# Minibinder design review: a CarD family transcriptional regulator

A tryptophan at the start of a helix was the landmark of this site on the target, a CarD family transcriptional regulator. A second target helix, beginning with leucine and alanine, supplied much of the remaining surface.

Target sequence: MSVATASVDSAAPTPGEVLTHPVHGPVRIVSTCTRTVRGTEREYVDMEVIGDEMRISVPADGKDVIGLRAVLEEKEIADLLVQLVEPIEPPAKKPSWAHRIKSLTMQLQSGRISDRIGVIRSILGDSGGTPSSLAERNLLKQAIAPLAAEIAITRSITIEQADLLLQDTAERAVAAGAPGDAA

Starting minibinder, 90 residues: MEKLLEELEELFEEFKEAQRDGEADDEEIYLAKAFIEKTASKIYKKHLKAYKNKGEAEELKEAFKNFQERLAKASSGGSSNFTFADFLLR

Structure prediction before any mutation:
């Protein structure tokens, strides 16, 4: 029984392991520790976000508490690139900027790759390419960066190269959806 | 320093544009404010990290603080609903 005497429930991630946080992207597990907060013991998992030089520490309370997943494999990367490159038709009517921010933020928070792909496609579709807005460019970077970091790991390339791959793929989708149906 | 001020002014103008949009509701405006402040914070931290001199860091801190105050005053016309907005931005 691997459930023995450990206080951690034996399901805790292993230090040094590389996994993917659904919102922040690939992380390296640094440590797990127990801390006392207001007289109650809480277990924390410390992790380093790969590509962002950021550390996060979240409470743990069980076997799969933080919802980490494995880094994408090559087949999964190929599949997401196919989804990303599909032609993007510009919308006939653009919703308000504030409404878009709410909707896109909710999609990114879901942690689903398909939703993240949809965010990238929506921003580029509405702008017809790279947006001129600083806020939209930063939202686009927030959408791309976790995927770029995963691709970099799996393909053994730099994060910058993976970022360029994603941006080039999405820009081709925009170009493919440009008004090519003129009669 | 000049680049940070330019970027902060651009973000403030984008928020003002969102406020002028008559189609956005109060919650959407508060989310836009929070998103703009979060974006500005990321940009500020990037500039702060590039400076090794603590004296210049104080100028950057002051610029960011002034931006936060301007943003707070500009959003005073909306209702406050922090529960849903906090969830979306955390």
């Amino acid at each position: 029984m691997s459930v023995a005497t450990a206080s951690v429930d034996s399901a805790a991630p292993t230090p040094g392991e590389v996994l993917t946080h659904p919102v922040h992207g690939p992380v390296r597990i640094v440590s797990t520790c127990t801390r006392t907060v207001r007289g109650t013991e809480r277990e924390y998992v410390d992790m380093e976000v790969i590509g962002d030089e950021m550390r996060i520490s979240v409470p743990a309370d069980g076997k799969d508490v933080i919802g980490l997943r494995a880094v994408l494999e090559e087949k999964e990367i190929a599949d997401l690139l196919v989804q990303l490159v599909e032609p993007i038709e510009p919308p006939a009517k653009k919703p308000s900027w504030a409404h878009r921010i709410k909707s896109l933020t909710m999609q990114l928070q879901s942690g689903r790759i398909s939703d993240r792909i949809g965010v990238i496609r929506s921003i580029l579709g509405d702008s017809g390419g790279t947006p001129s807005s600083l806020a939209e460019r930063n939202l686009l970077k927030q959408a791309i960066a976790p995927l770029a970091a995963e691709i970099a790991i799996t393909r053994s390339i730099t994060i910058e190269q993976a970022d360029l791959l994603l941006q080039d793929t999405a820009e081709r989708a925009v170009a493919a959806g440009a008004p090519g149906d003129a009669a | 320093m000049e680049k940070l001020l330019e970027e902060l002014e651009e973000l403030f103008e984008e928020f003002k544009e969102a406020q002028r949009d008559g189609e956005a509701d109060d919650e959407e405006i508060y989310l836009a404010k929070a998103f703009i402040e979060k974006t500005a914070s990321k940009i500020y931290k990037k500039h702060l990290k590039a400076y090794k001199n603590k004296g210049e860091a104080e100028e950057l801190k002051e610029a960011f603080k002034n931006f936060q105050e301007r943003l707070a005053k500009a959003s005073s016309g909306g209702s406050s609903n922090f529960t849903f907005a906090d969830f979306l931005l955390r």

All structures and binding outcomes here were computed from models of the complex, not measured. Each round made one mutation in the parent sequence, the best design up to that point, and only predicted improvements were carried forward.

## The Trp97 helix and its surroundings

Round 1 made E27Y in binder helix 2, where Glu27 formed a salt bridge with target Lys102. The predicted effect on binding was unfavorable. Tyrosine only grazed the lysine, suggesting that a neutral ring could not make up for the lost charge pair.

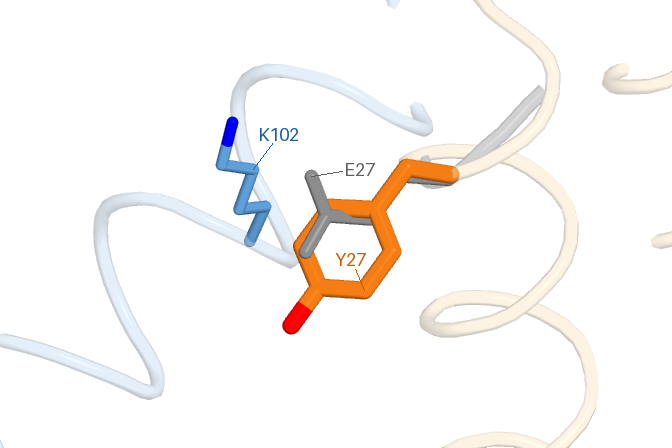
E27Y beside target Lys102, with the old side chain gray, the new one orange and the target residue blue. Only one of the repeated predictions is pictured each time, with dashes for its possible hydrogen bonds; some don't hold up in repeat predictions, and the text doesn't count them.

Round 2 introduced A32L at a binder alanine that rested against target Trp97. The mutation pushed predicted binding upward and joined the parent sequence. Leu32 reached target Ala98 and Ile101 as well as Trp97, probably filling hydrophobic space that alanine had left open. Nearby, binder Glu14 gained contact with Trp97 while Ile36 lost it, and binder Glu28 left Ala98.

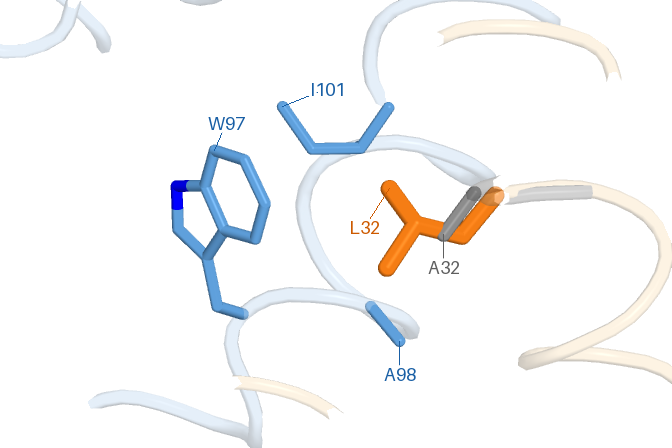
A32L with target Trp97, Ala98 and Ile101.

## Across the two target helices

Round 3 tested E14Q in binder helix 1. Glu14 lay against target Trp97 and Ser133, hydrogen bonding to Ser133 and the backbone of Leu134 and Ala135. The model indicated that binding would probably be compromised. Glutamine kept the Trp97 contact and Ser133 bond but lost the backbone bonds, and binder Ala18 separated from Trp97. Backbone NH groups at the start of a helix suit a negative carboxylate, which may explain why the neutral amide fell short.

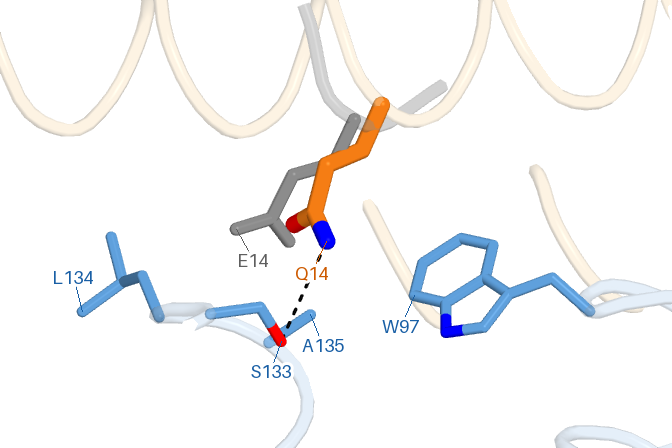
E14Q with target Trp97, Ser133, Leu134 and Ala135.

In round 4, I43V shortened a binder helix 2 residue that touched target Leu134. The resulting binder was expected to grip far more loosely than the parent sequence. Val43 lost Leu134 and only brushed target Asn138, although binder Glu28 regained target Ala98. Isoleucine's extra carbon apparently provided the reach needed to cover the leucine.

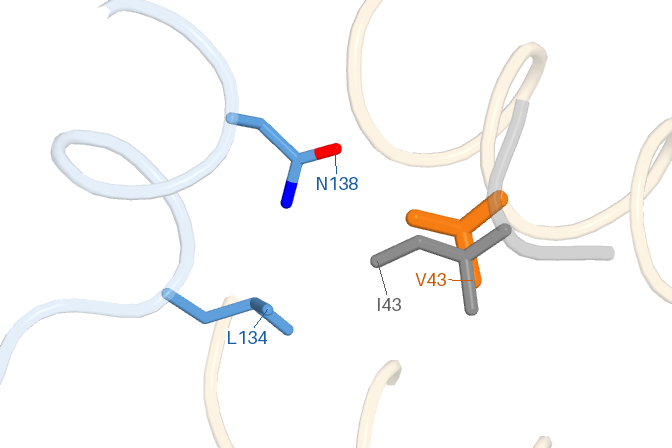
I43V with target Leu134 and Asn138.

Round 5 made E28D, where binder Glu28 leaned on target His99 and hydrogen bonded to it. Predicted binding was about the same as for the parent sequence, which kept Glu28. Aspartate preserved both interactions, touched target Ala98 and formed a salt bridge with target Lys102. The contacts did not explain why these additions brought no gain.

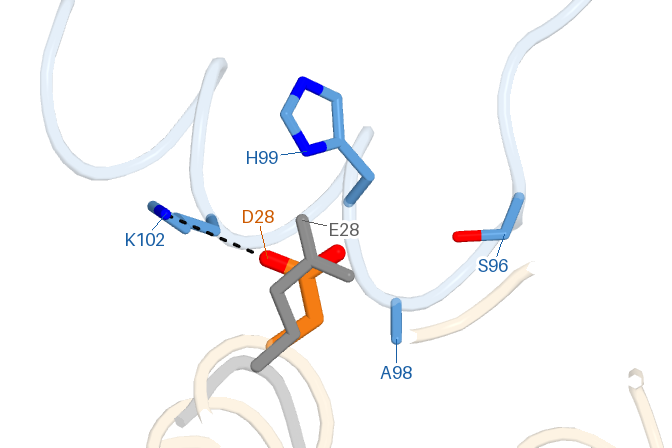
E28D with target Ser96, Ala98, His99 and Lys102.

Round 6 modified the binder through L11V, at a helix 1 leucine nestled against target Leu134 and Ala135. Computed affinity fell sharply. The variant could not be placed reliably on the target, so its contacts were unknown. Valine's shorter reach or its lower tendency to form helices could have been responsible.

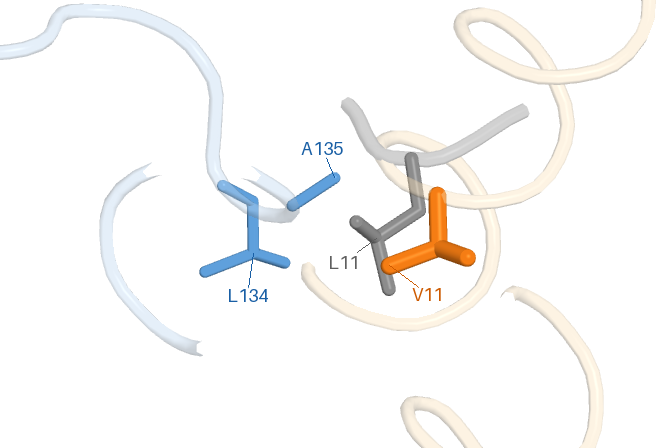
L11V with target Leu134 and Ala135.

Round 7 returned to binder Glu28, the hydrogen bond partner of target His99, with E28L. The prediction was unfavorable. Leucine contacted target Ala98, His99 and Lys102 but could not make that bond. Salt bridges from binder Glu27 to target Lys102 and binder Lys49 to target Glu53 disappeared, while one formed between binder Glu10 and target Arg137. Since aspartate had been tolerated, polar bonding here seemed more valuable than extra packing, though the changes elsewhere may have contributed.

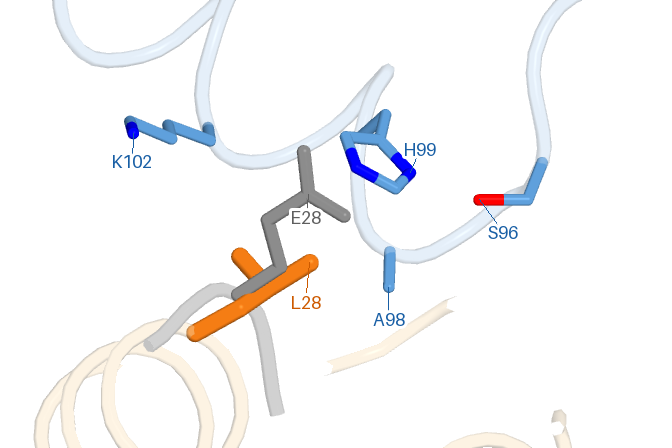
E28L with target Ser96, Ala98, His99 and Lys102.

## The binder loop and its flanking helices

Round 8 placed A24I in the binder loop, where alanine skimmed target Ser96 and Ala98. This drove predicted binding steeply downward. Isoleucine found no stable partner, and the binder shifted: its Glu7 and Leu11 lost target Leu134, and Leu11 also lost Ala135. New contacts from binder Glu10 to target Arg137, and binder Glu14 to target Trp97 and Leu134, did not compensate. The bulky, branched residue may have distorted the loop and displaced helix 1.

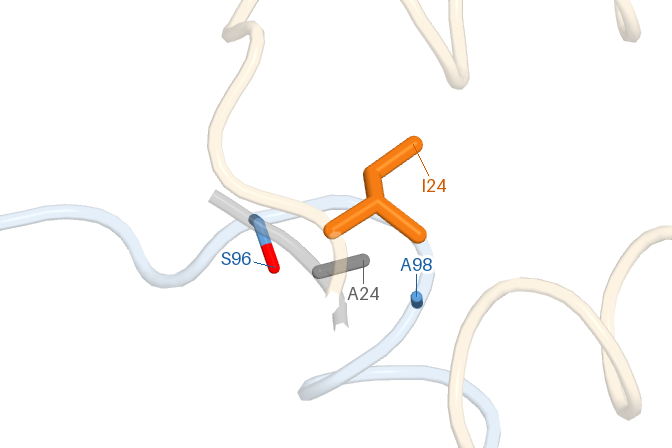
A24I with target Ser96 and Ala98.

Round 9 tried E14M at the binder glutamate that bonded to target Ser133 and the adjoining backbone. With methionine, binding would probably be severely compromised, according to the model. No dependable binding arrangement emerged. Methionine offered similar length without a carboxylate, so the loss of hydrogen bonding was a plausible cause.

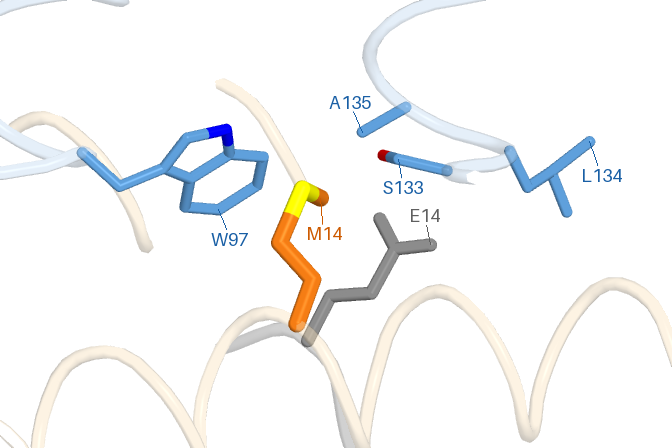
E14M laid onto the earlier design's pose, with target Trp97, Ser133, Leu134 and Ala135.

In round 10, L31V changed a binder helix 2 leucine lying along target Lys102. The variant was expected to hold about as tightly as the parent sequence and was not retained. Valine still met Lys102, and binder Glu27 added packing against that lysine. This contact apparently did not require leucine's full length.

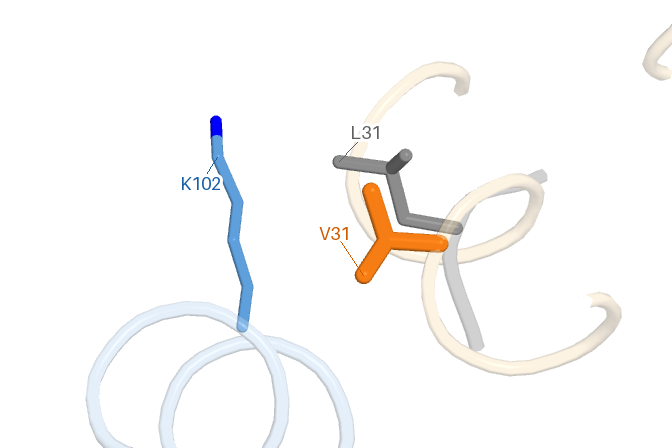
L31V with target Lys102.

Round 11 made E14S, shortening the binder side chain that spanned target Trp97, Ser133 and the backbone of Leu134 and Ala135. The prediction flagged it as probably much looser than the parent sequence. Only the Trp97 contact survived. Serine can form hydrogen bonds, but it was presumably too short to reach glutamate's partners.

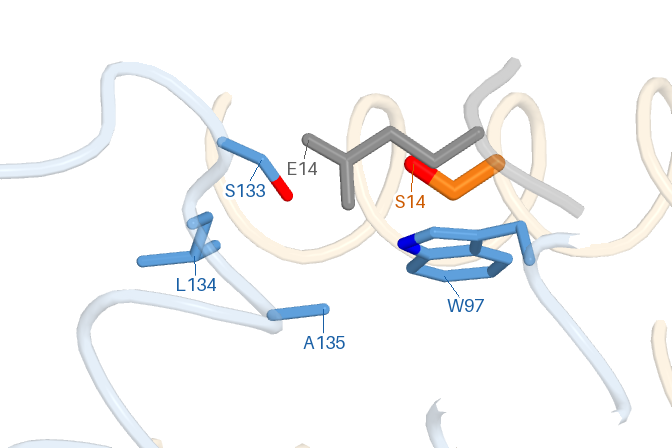
E14S with target Trp97, Ser133, Leu134 and Ala135.

Round 12 altered binder helix 2 through K42H, at a lysine in marginal contact with target Gln142. Modeled affinity held steady, and Lys42 stayed. Histidine made an equally faint contact with target Asn138, suggesting that neither residue contributed much.

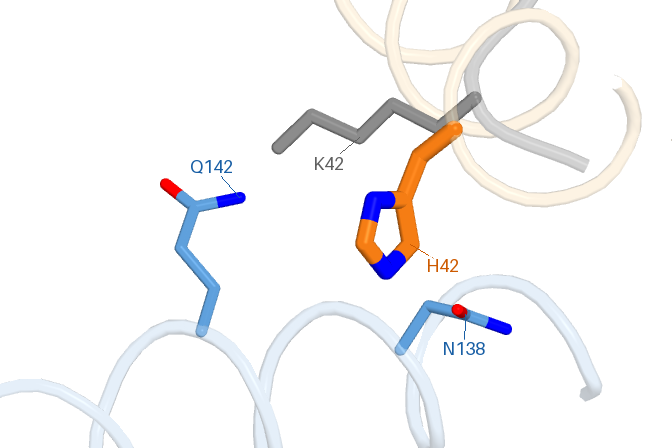
K42H with target Asn138 and Gln142.

Round 13 tested E14Y, replacing the binder carboxylate beside target Trp97 and Ser133 with an aromatic ring. The computed effect was strongly unfavorable. The binder's placement became uncertain, leaving no contacts to interpret. Tyrosine probably could not reproduce glutamate's bonds to the target backbone, and its bulk may have added crowding.

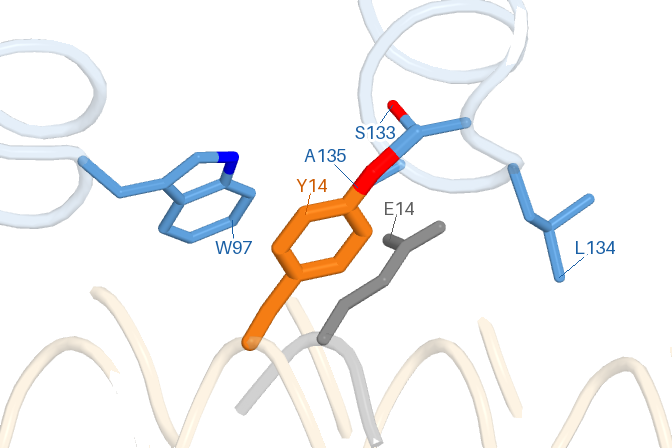
E14Y laid onto the earlier design's pose, with target Trp97, Ser133, Leu134 and Ala135.

Round 14 made E23N at a binder loop residue that scarcely reached target Ser96. Predicted binding moved essentially nowhere, and the parent sequence stood. Asparagine kept the same glancing contact, so the charge at this position seemed to matter little.

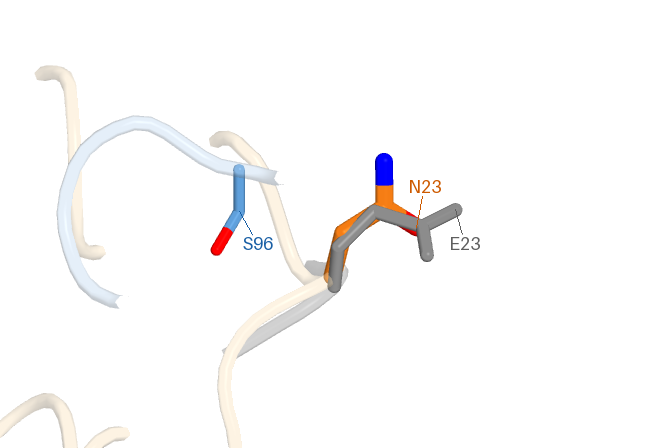
E23N with target Ser96.

## Binder helix 1 against target Leu134

Round 15 introduced E10D, where binder Glu10 pressed against target Leu134 and hydrogen bonded to its backbone. The model suggested that binding would be badly compromised. Aspartate lost the bond and nearly all contact with the leucine. Because the charge was unchanged, shorter reach or poorer helix formation was the likelier cause.

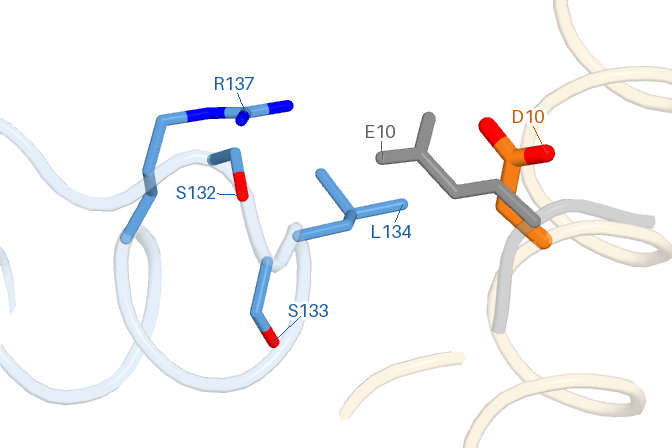
E10D with target Ser132, Ser133, Leu134 and Arg137.

In round 16, E7Y replaced another binder glutamate resting on target Leu134. This binder was expected to grip more loosely than the parent sequence. Tyrosine maintained the contact, and binder Lys46 no longer sat close to the like charge of target Lys141. Neither observation explained the decline.

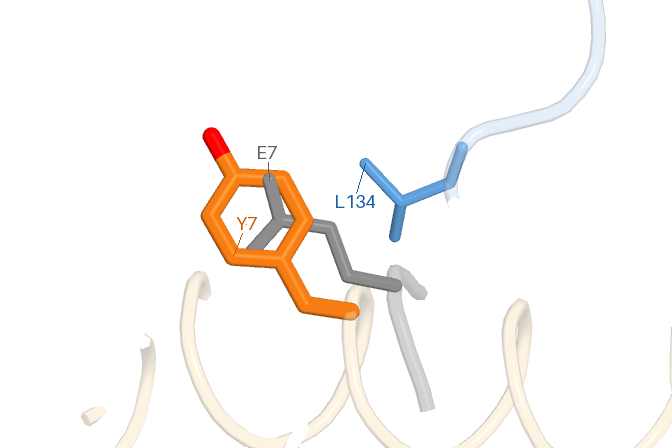
E7Y with target Leu134.

Round 17 made E10T at the binder glutamate that both touched target Leu134 and bonded to its backbone. It was flagged in the prediction as probably tighter than the parent sequence, and was kept. Threonine gave up the hydrogen bond but stayed against Leu134, and binder Glu14 gained packing on that leucine. Aspartate had lost both bond and packing, so close nonpolar contact, perhaps through threonine's methyl group, appeared to matter more than the bond.

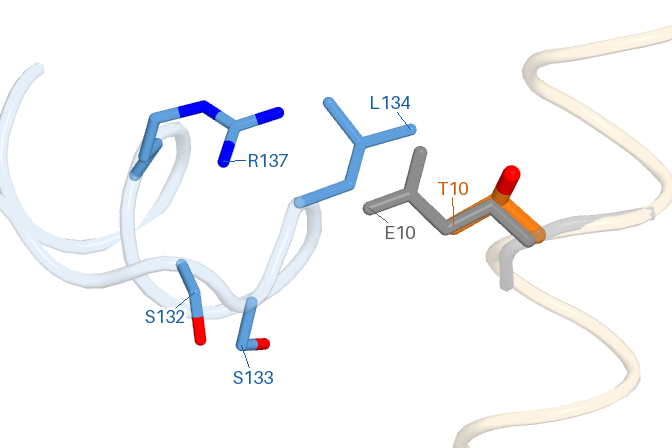
E10T with target Ser132, Ser133, Leu134 and Arg137.

## The whole interface

The best design carried A32L and E10T. It was predicted to bind far better than the starting design, with a confidently modeled interface.

Final sequence: MEKLLEELETLFEEFKEAQRDGEADDEEIYLLKAFIEKTASKIYKKHLKAYKNKGEAEELKEAFKNFQERLAKASSGGSSNFTFADFLLR

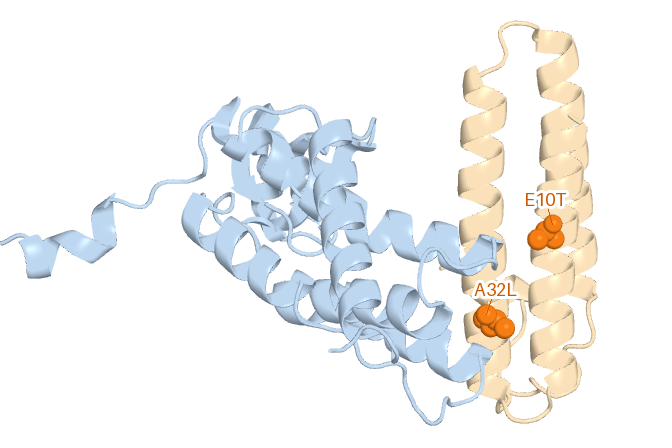
The final complex, with the target pale blue, the binder pale orange and the side chains changed by E10T and A32L as orange spheres.

The predictions favored glutamate at binder position 14, bonded to target Ser133 and the backbone of Leu134 and Ala135. Every replacement tried there did worse. They also favored close packing around target Leu134 from binder Leu11, Ile43 and Thr10, and a leucine at position 32 against target Trp97, Ala98 and Ile101. Acidic residues suited binder positions 27 and 28, facing target Lys102 and His99. Binder Phe35 bridged the two target helices but went untested.

The changes tried at binder positions 23, 31 and 42 were tolerated. The predictions argued against valine at 11 or 43, aspartate at 10, tyrosine at 7 or 27, leucine at 28, and a bulky isoleucine at loop position 24.